The starting design was a nanobody (VHH) directed against a thioredoxin family protein from Arcobacteraceae, and it sat on a surface made mostly of loops.

Target sequence: MYKILLILILLLSNLFSNNIPNNISWYHSYDKALITAQKEKKNLMLFIASSKNNNSNEILKQYFINQDYIEYINKKFISVLITIEHKTSYPIELFYTTSFPSIFFVSYEDESYLTHPIYKFNSKEEFLNILYSIDLKTK

Starting binder sequence: QLQLVESGGGLVQAGGSMRLSCAASGSIINSNSGWHRQAPGKQRELVAAIFGTITNYDDSVKGRFTISRDNTKNTVYLQMNSLKVEDTAVYYCARQEGPSRGNLYWGQGTQVTVSS

This is the structural model for those sequences.
């Protein structure tokens, strides 16, 4: 009796493992994200979006939902999603972009930019190469 | 303290050209540098930005304005062509080394006036 139940529990655990969602752990406040980034000694990845722009949603779906590199991003970065129309979440003048979406990389140590921003999303391979180059520089 | 000095503003006839310069007292290599403008009664708006070789422009100036830099002179340029009366504003250069206010530096501004 209970051996059949144990087998069913093992099968359910396999199903859950196969269906674990791959989602970025988004912060929506730069200031709160920075506190965590400094505690965990992780650099920040800032995704700057506009609610008036469909490209932001398309890039989120293509690059940040159900991708095999999501766990790498969550491990190496504190990720922040900032929508410019929500001005209470950050001072808008601190992000020099008229292109949406855009991605900025920020040091947890001194809040300096680690590399150039990403304005064009040509391929996932180019995106990953940028992430790896930041990871190598910061060891 | 980092200093930014704008030059090159003035009066220009519509359809004309003008080049603005922004000299920095320190390296601009690892910074997001840009030009903002503020017309009377309006909010300051980003016009163009450059970080490394990557440029970004407001749609209202795309194809008419070009941002560039000279790292040996720590200077950022804005070439403005096909100027329109609505381009009339005070133009501010800015340098941003990061998203915090302590990493954002402004020049004092230079007036650009486009006459019809």
């Amino acid at each position: 009796m209970y051996k059949i139940l144990l087998i069913l529990i093992l099968l359910l655990s396999n199903l859950f493992s196969n269906n674990i969602p791959n989602n970025i752990s988004w912060y929506h406040s730069y200031d709160k994200a920075l506190i965590t980034a400094q505690k965990e000694k992780k650099n920040l990845m800032l995704f700057i979006a506009s609610s008036k722009n469909n490209n932001s949603n398309e890039i989120l779906k293509q690059y940040f939902i159900n991708q095999d590199y999501i766990e790498y991003i969550n491990k190496k970065f504190i990720s922040v999603l900032i929508t410019i129309e929500h001005k209470t979440s950050y001072p808008i003048e601190l992000f020099y972009t008229t292109s949406f979406p855009s991605i900025f990389f920020v040091s947890y140590e001194d809040e300096s930019y680690l590399t150039h921003p990403i304005y064009k999303f040509n391929s996932k391979e180019e995106f990953l190469n940028i992430l790896y180059s930041i990871d190598l520089k910061t060891k | 303290q980092l200093q930014l000095v704008e030059s090159g503003g003035g009066l220009v006839q519509a359809g004309g050209s003008m080049r603005l310069s922004c000299a920095a007292s320190g390296s601009i290599i690892n910074s997001n540098s840009g030009w903002h403008r503020q017309a009377p009664g309006k909010q300051r708006e980003l016009v163009a930005a450059i970080f490394g070789t990557i440029t970004n422009y407001d749609d209202s100036v795309k194809g008419r304005f070009t941002i560039s830099r000279d790292n040996t002179k720590n200077t950022v340029y804005l070439q403005m062509n096909s100027l329109k009366v609505e381009d009339t504003a005070v133009y501010y250069c800015a340098r941003q080394e990061g998203p915090s206010r302590g990493n954002l530096y402004w020049g004092q501004g230079t007036q650009v006036t486009v006459s019809s």

Numbering runs sequentially along each chain, not by an antibody scheme. The target's Y96 was surrounded by binder residues: N32 from CDR1, H36 and L46 from the framework, and A94, Q96 and L104 from CDR3. The binder's F51, in CDR2, lay against target Y113, T115, H116 and P117, while its P99, in CDR3, met target Y30, F95, V106 and Y113. All structures and effects described here are computed predictions, untested by experiment.

The first variant, Y to F at position 57 with E to L at position 97, was predicted to be a better binder than the start. Binder position 57 lost its backbone hydrogen bond to target T98, while position 97 kept its backbone pairing with target Y113. The binder shifted, bringing its N30 against target Y113 and T115. Neither mutation could be credited alone, and both entered the running best.

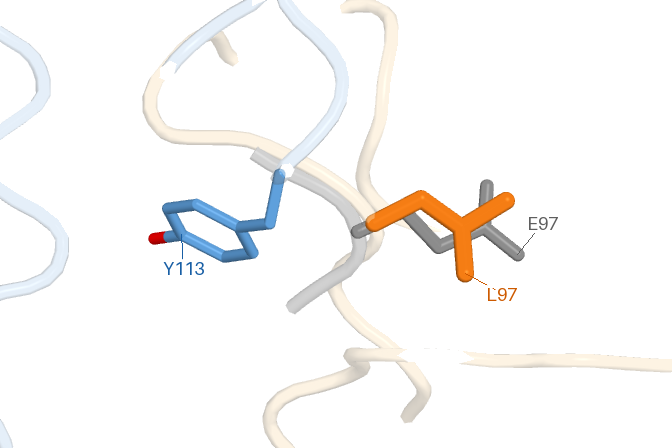
E to L at position 97 is shown beside target Y113, with the old side chain gray, the new one orange and the target blue. The close-ups each come from a single predicted structure, whose polar contacts are dashed; the text follows the consensus of the predictions, so the two can differ.

With N to Q at position 30, predicted affinity was maintained. The asparagine had touched target Y113 and T115 and hydrogen bonded to the backbone of L114 and H116; glutamine kept only the T115 contact. Those hydrogen bonds apparently added little, perhaps because water could satisfy the same groups. The mutation was not kept.

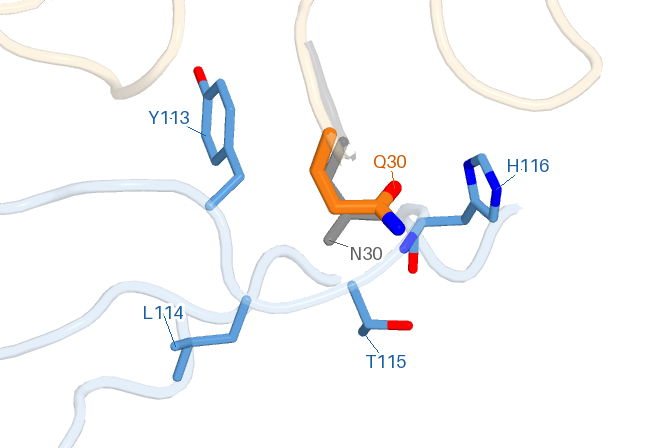
N to Q at position 30 is shown with target Y113, L114, T115 and H116.

Modelling placed P to I at position 99 level with the running best. Isoleucine still met target Y30 and V106, exchanged Y113 for F95, and paired its backbone with target E111, which binder N103 released. One nonpolar side chain seemed able to stand in for another here, and proline stayed.

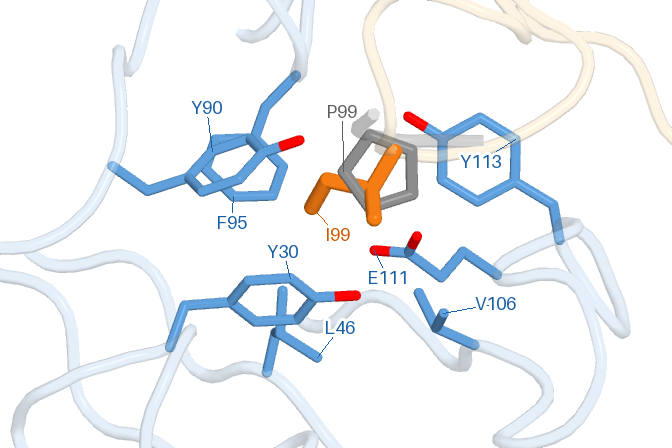
P to I at position 99 is shown among target residues including Y30, F95, V106 and Y113.

Together, N to F at position 30, N to P at position 32 and I to L at position 54 were expected to strengthen binding. Binder F30 rested on target T115 and H116 without the old hydrogen bonds, P32 reached target Y113 as well as Y96, and L54 kept target Y119 but left S99. Burying nonpolar surface in place of two amides may have helped. All three mutations were carried forward.

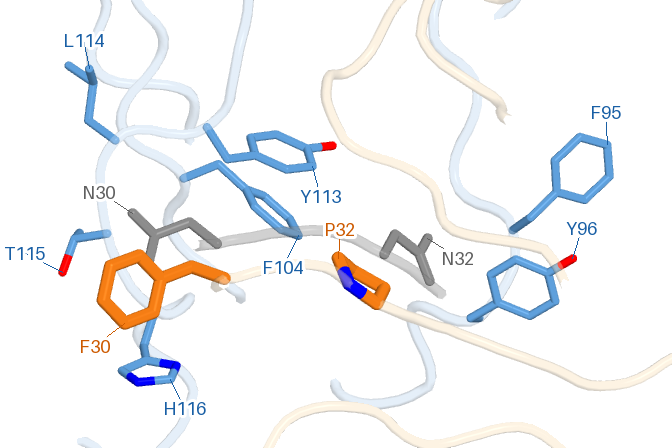
N to F at position 30 and N to P at position 32 are shown near target Y96, Y113, T115 and H116.

Bearing L to I at position 54 and L to E at position 97, the binder was predicted to bind far less strongly. Both positions kept their contacts, with target Y119 and Y113 respectively, but binder H36 and A94 no longer packed against target Y96. The direct contacts did not explain so large a drop, and both leucines stayed.

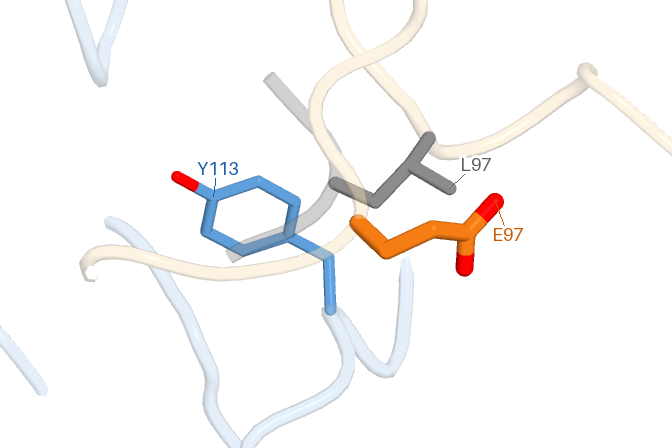
L to E at position 97 is shown beside target Y113.

A variant with S to R at position 33, G to F at position 34 and F to N at position 51 was modelled as a much poorer binder than the running best. Binder F51 had spanned target T97, S99, S102, F104, P117 and Y119; asparagine instead made hydrogen bonds to target F95, Y96 and Y119. Binder R33 found no lasting partner, and F34 met target Y96 while binder P32 and H36 lost it. Lost aromatic packing and crowding were both plausible causes, and the variant was dropped.

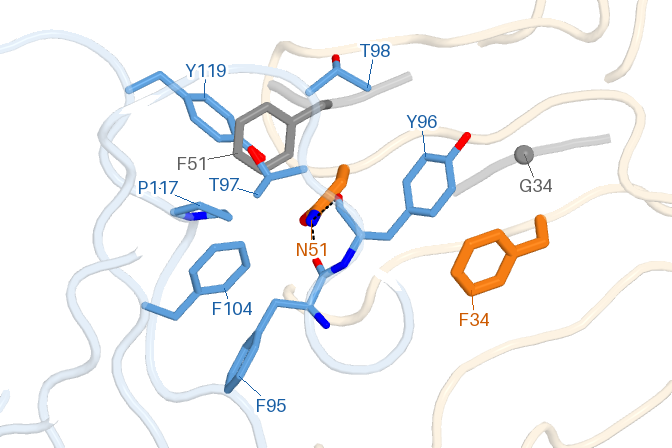
F to N at position 51 and G to F at position 34 are shown near target Y96, F104, P117 and Y119.

With F to T at position 30, computed affinity decreased sharply. The ring had covered target T115 and H116, whereas threonine held no steady contact. The binder shifted, and its F51 left target T97 and S99. This single mutation suggested that the large ring helped seat the wider interface, so phenylalanine remained.

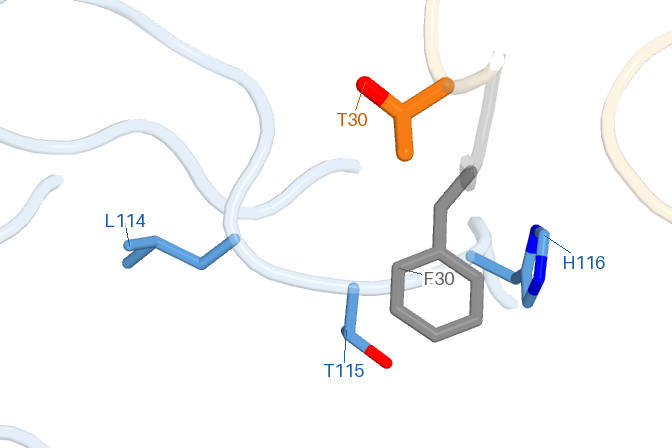
F to T at position 30 is shown with target L114, T115 and H116.

The prediction for T to D at position 53 placed it above the running best. Aspartate preserved threonine's backbone and side-chain hydrogen bonds to target Y119 and added a salt bridge to target K120. The gain probably came from matching a nearby positive charge without giving up existing bonds. D53 joined the running best.

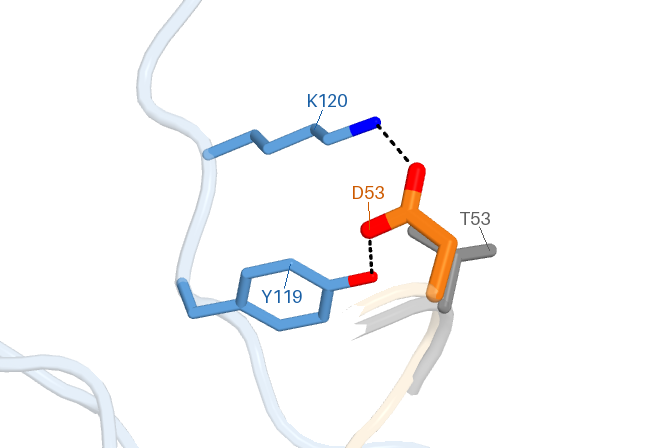
T to D at position 53 is shown with target Y119 and K120.

P to F at position 32 with P to A at position 99 was expected to weaken binding. Binder F32 kept target Y96 but lost Y113. Binder P99 had nestled among target Y30, L46, I92, V106 and Y113, whereas alanine touched target L94 and F95 in a shifted pose. Alanine may have been too small for that hydrophobic patch, though removing either proline could also have loosened a loop. Both prolines stayed.

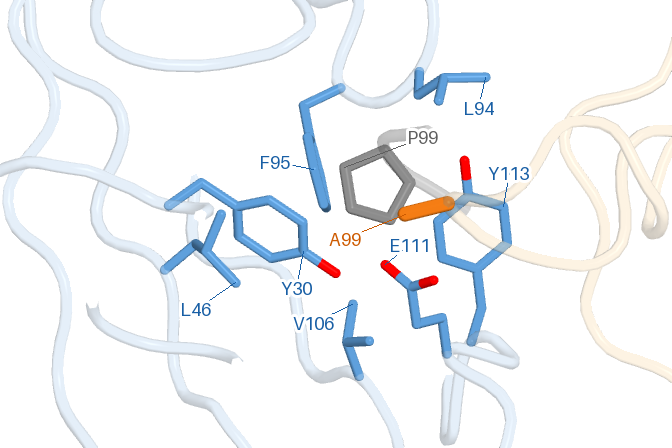
P to A at position 99 is shown among target residues including Y30, L46, L94, F95 and V106.

Bearing L to I at position 97, the binder was predicted to bind with about unchanged strength. The backbone pairing with target Y113 survived, as might be expected for such similar side chains. Elsewhere, binder R101 gained contacts with target Y90 and P91, while binder D53 lost a hydrogen bond to target Y119. Leucine was retained.

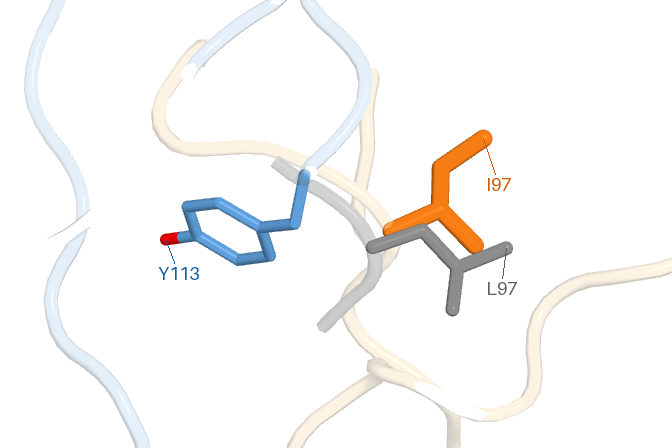
L to I at position 97 is shown beside target Y113.

Combining I to F at position 28, F to N at position 30 and F to Y at position 57 gave a much poorer predicted binder. Positions 28 and 57 had no stable contact before or after. Binder F30 had lain on target H116 and P117, while asparagine only grazed Y113, T115 and H116. Given the earlier threonine result, losing the ring was the likeliest cause. None of these mutations was kept.

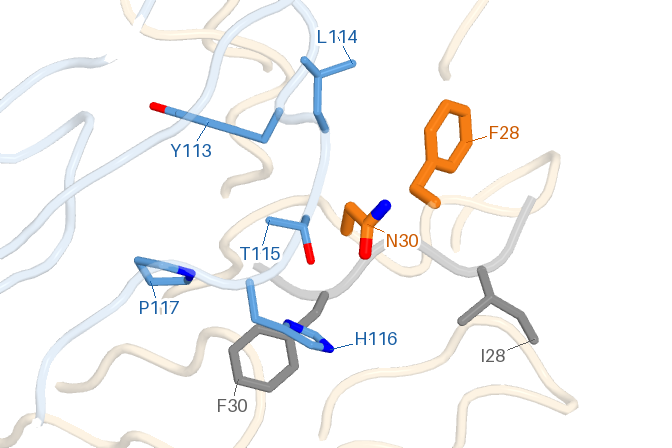
F to N at position 30 and I to F at position 28 are shown with the target stretch from Y113 to P117.

With G to M at position 34, L to F at position 97 and G to R at position 98, predicted affinity fell steeply. Binder M34 reached target Y96, F97 met target D110 and S112, and R98 formed a salt bridge with target E111. However, the pose moved, breaking the backbone pairing with target Y113 and binder H36's hydrogen bond to target Y96. The added bulk seemed to displace more useful contacts than it supplied, and the running best stood.

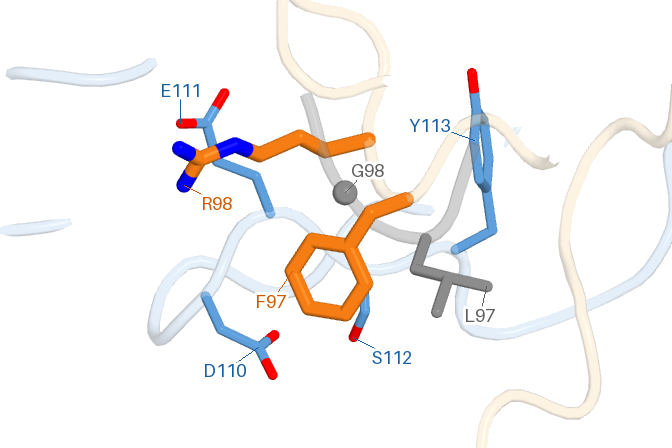
L to F at position 97 and G to R at position 98 are shown with target D110 to Y113, the old binder laid onto the new pose.

Modelling put A to S at position 49 level with the running best. Both side chains touched target Y96, and binder Q96 picked up a contact with target E93. A small hydroxyl was apparently tolerated without clear benefit, so alanine stayed.

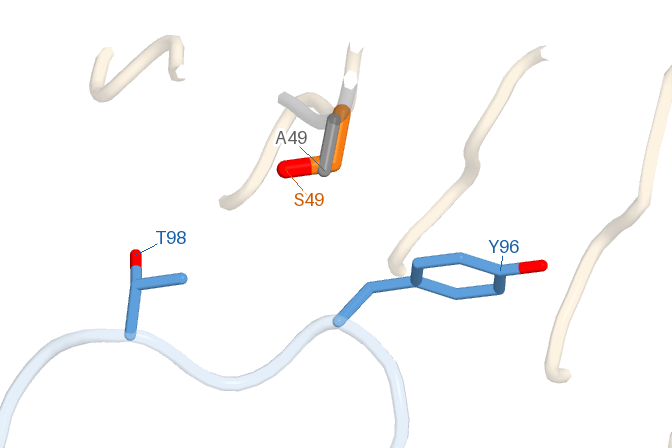
A to S at position 49 is shown with target Y96 and T98.

A to I at position 49, Q to M at position 96 and P to I at position 99 were together expected to weaken binding greatly. Binder I49 and M96 still touched target Y96, with methionine adding E93 and Y113, while I99 switched its backbone partner from target E93 to E111. Binder L46 lost target Y96, and binder F51 lost target T97 and Y119. Since I99 had been tolerated in an earlier design, crowding around target Y96 was a reasonable suspicion. The variant was set aside.

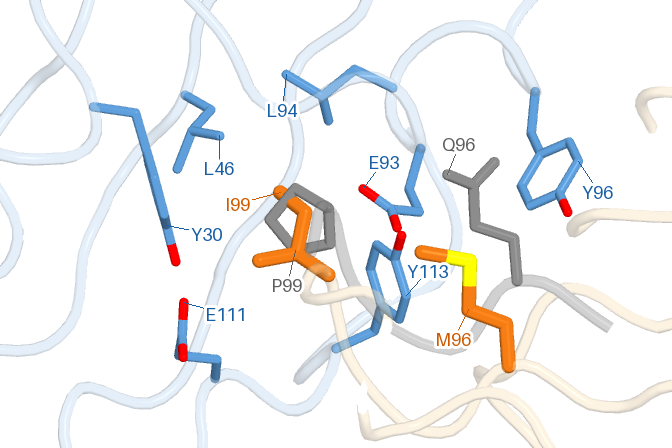
P to I at position 99 and Q to M at position 96 are shown near target Y30, E93, Y96 and Y113.

Bearing F to N at position 30, P to A at position 99 and L to V at position 104, the binder was predicted to bind much less strongly. Binder N30 lost steady contact, A99 kept target Y30 and V106 but lost L46, I92 and Y113, and V104 moved from target F95 to L94 as the pose shifted. Shrinking three side chains at once probably removed too much packing, and none was adopted.

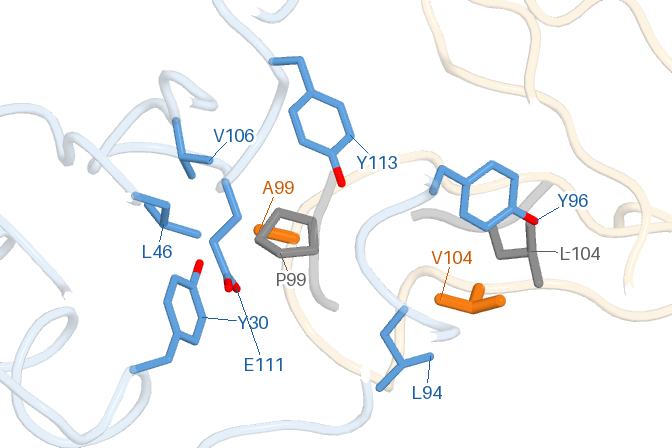
P to A at position 99 and L to V at position 104 are shown near target Y30, L94, Y96 and V106.

L to F at position 97 with P to I at position 99 was modelled as a far poorer binder than the running best. Binder I99 remained against target Y30, V106 and Y113, but F97 touched target D110 and again lacked the backbone pairing with Y113. Binder F51 and D53 also lost their hold on target Y119. The repeated pattern cast suspicion on F97, although it was never tried alone. The running best was unchanged.

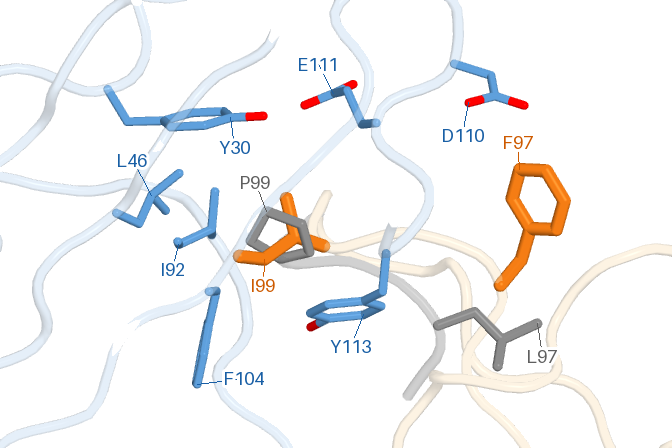
P to I at position 99 and L to F at position 97 are shown near target Y30, F104, D110 and Y113.

With Q to L at position 96 and G to I at position 98, computed affinity decreased greatly. Binder Q96 had rested on target Y96, and G98 had skimmed target E93 and E111 to Y113. The variant could not be placed reliably, so no new contacts could explain the result. Glycine may have allowed a loop shape that isoleucine could not. Both mutations were discarded.

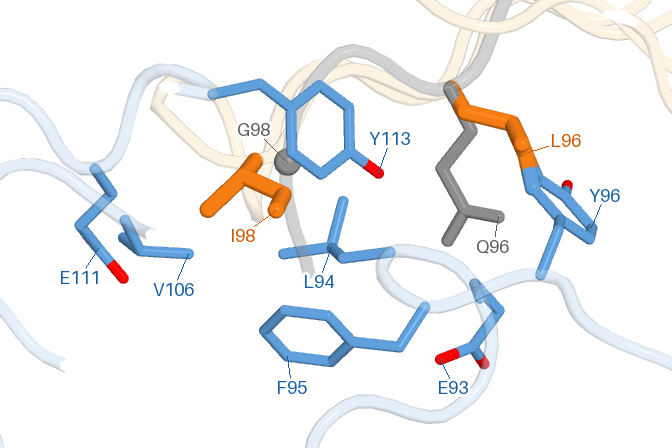
G to I at position 98 and Q to L at position 96 are shown with target residues including E93, Y96, E111 and Y113.

The prediction for P to V at position 32, G to L at position 52 and D to W at position 53 placed the variant far below the running best. The original residues had met target Y96, Y113, Y119 and K120, but no dependable binding arrangement emerged for their replacements. Tryptophan could not supply the salt bridge, and the extra bulk may have crowded target Y119. These mutations were not kept.

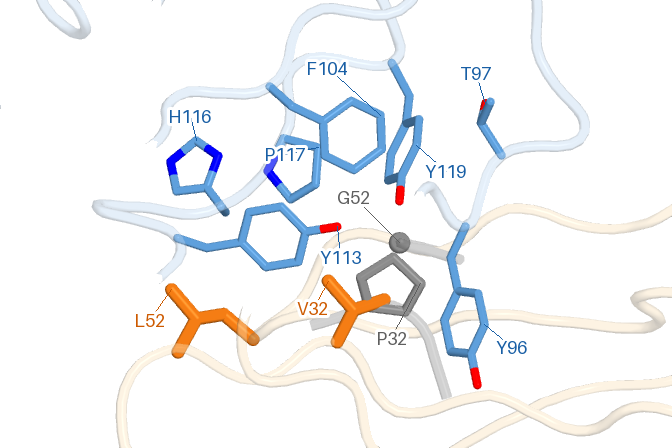
P to V at position 32 and G to L at position 52 are shown with target residues including Y96, Y113 and Y119.

The best design overall carried N to F at position 30, N to P at position 32, T to D at position 53, I to L at position 54, Y to F at position 57 and E to L at position 97. It was predicted to bind far better than the start, with moderate confidence in its modelled interface.

Final binder sequence: QLQLVESGGGLVQAGGSMRLSCAASGSIIFSPSGWHRQAPGKQRELVAAIFGDLTNFDDSVKGRFTISRDNTKNTVYLQMNSLKVEDTAVYYCARQLGPSRGNLYWGQGTQVTVSS

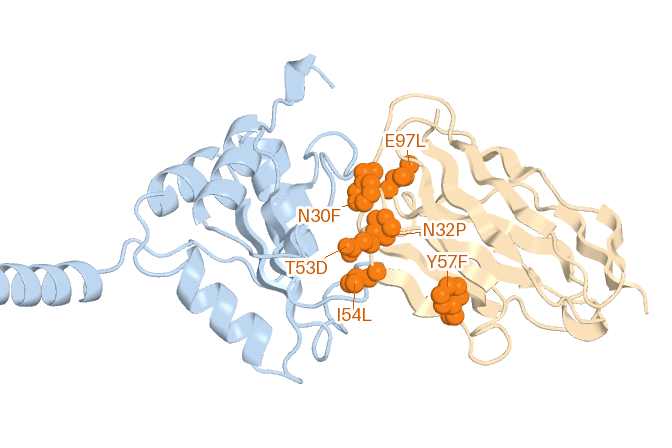
The final complex is shown with the target pale blue, the binder pale orange and the side chains that differ from the start as orange spheres.

Against this target, the predictions favored nonpolar packing supported by a well-placed charge. The clearest evidence, from single mutations, was for phenylalanine at binder position 30, over target H116 and P117, and aspartate at position 53, beside target Y119 and K120. Combined mutations suggested keeping an aromatic ring at binder position 51, proline at 32 and leucine at 54. Position 97 suited leucine or isoleucine, with its backbone paired to target Y113, and position 99 suited proline, or isoleucine in an earlier design, against target Y30 and V106.

The predictions also favored preserving the enclosure that binder P32, H36, L46, A49, A94 and Q96 formed around target Y96, with a small residue at position 49. They argued against small polar replacements for binder F30 and, less certainly, against asparagine at 51, glutamate or phenylalanine at 97, alanine at 99 and bulky replacements for the glycines at 34, 52 and 98.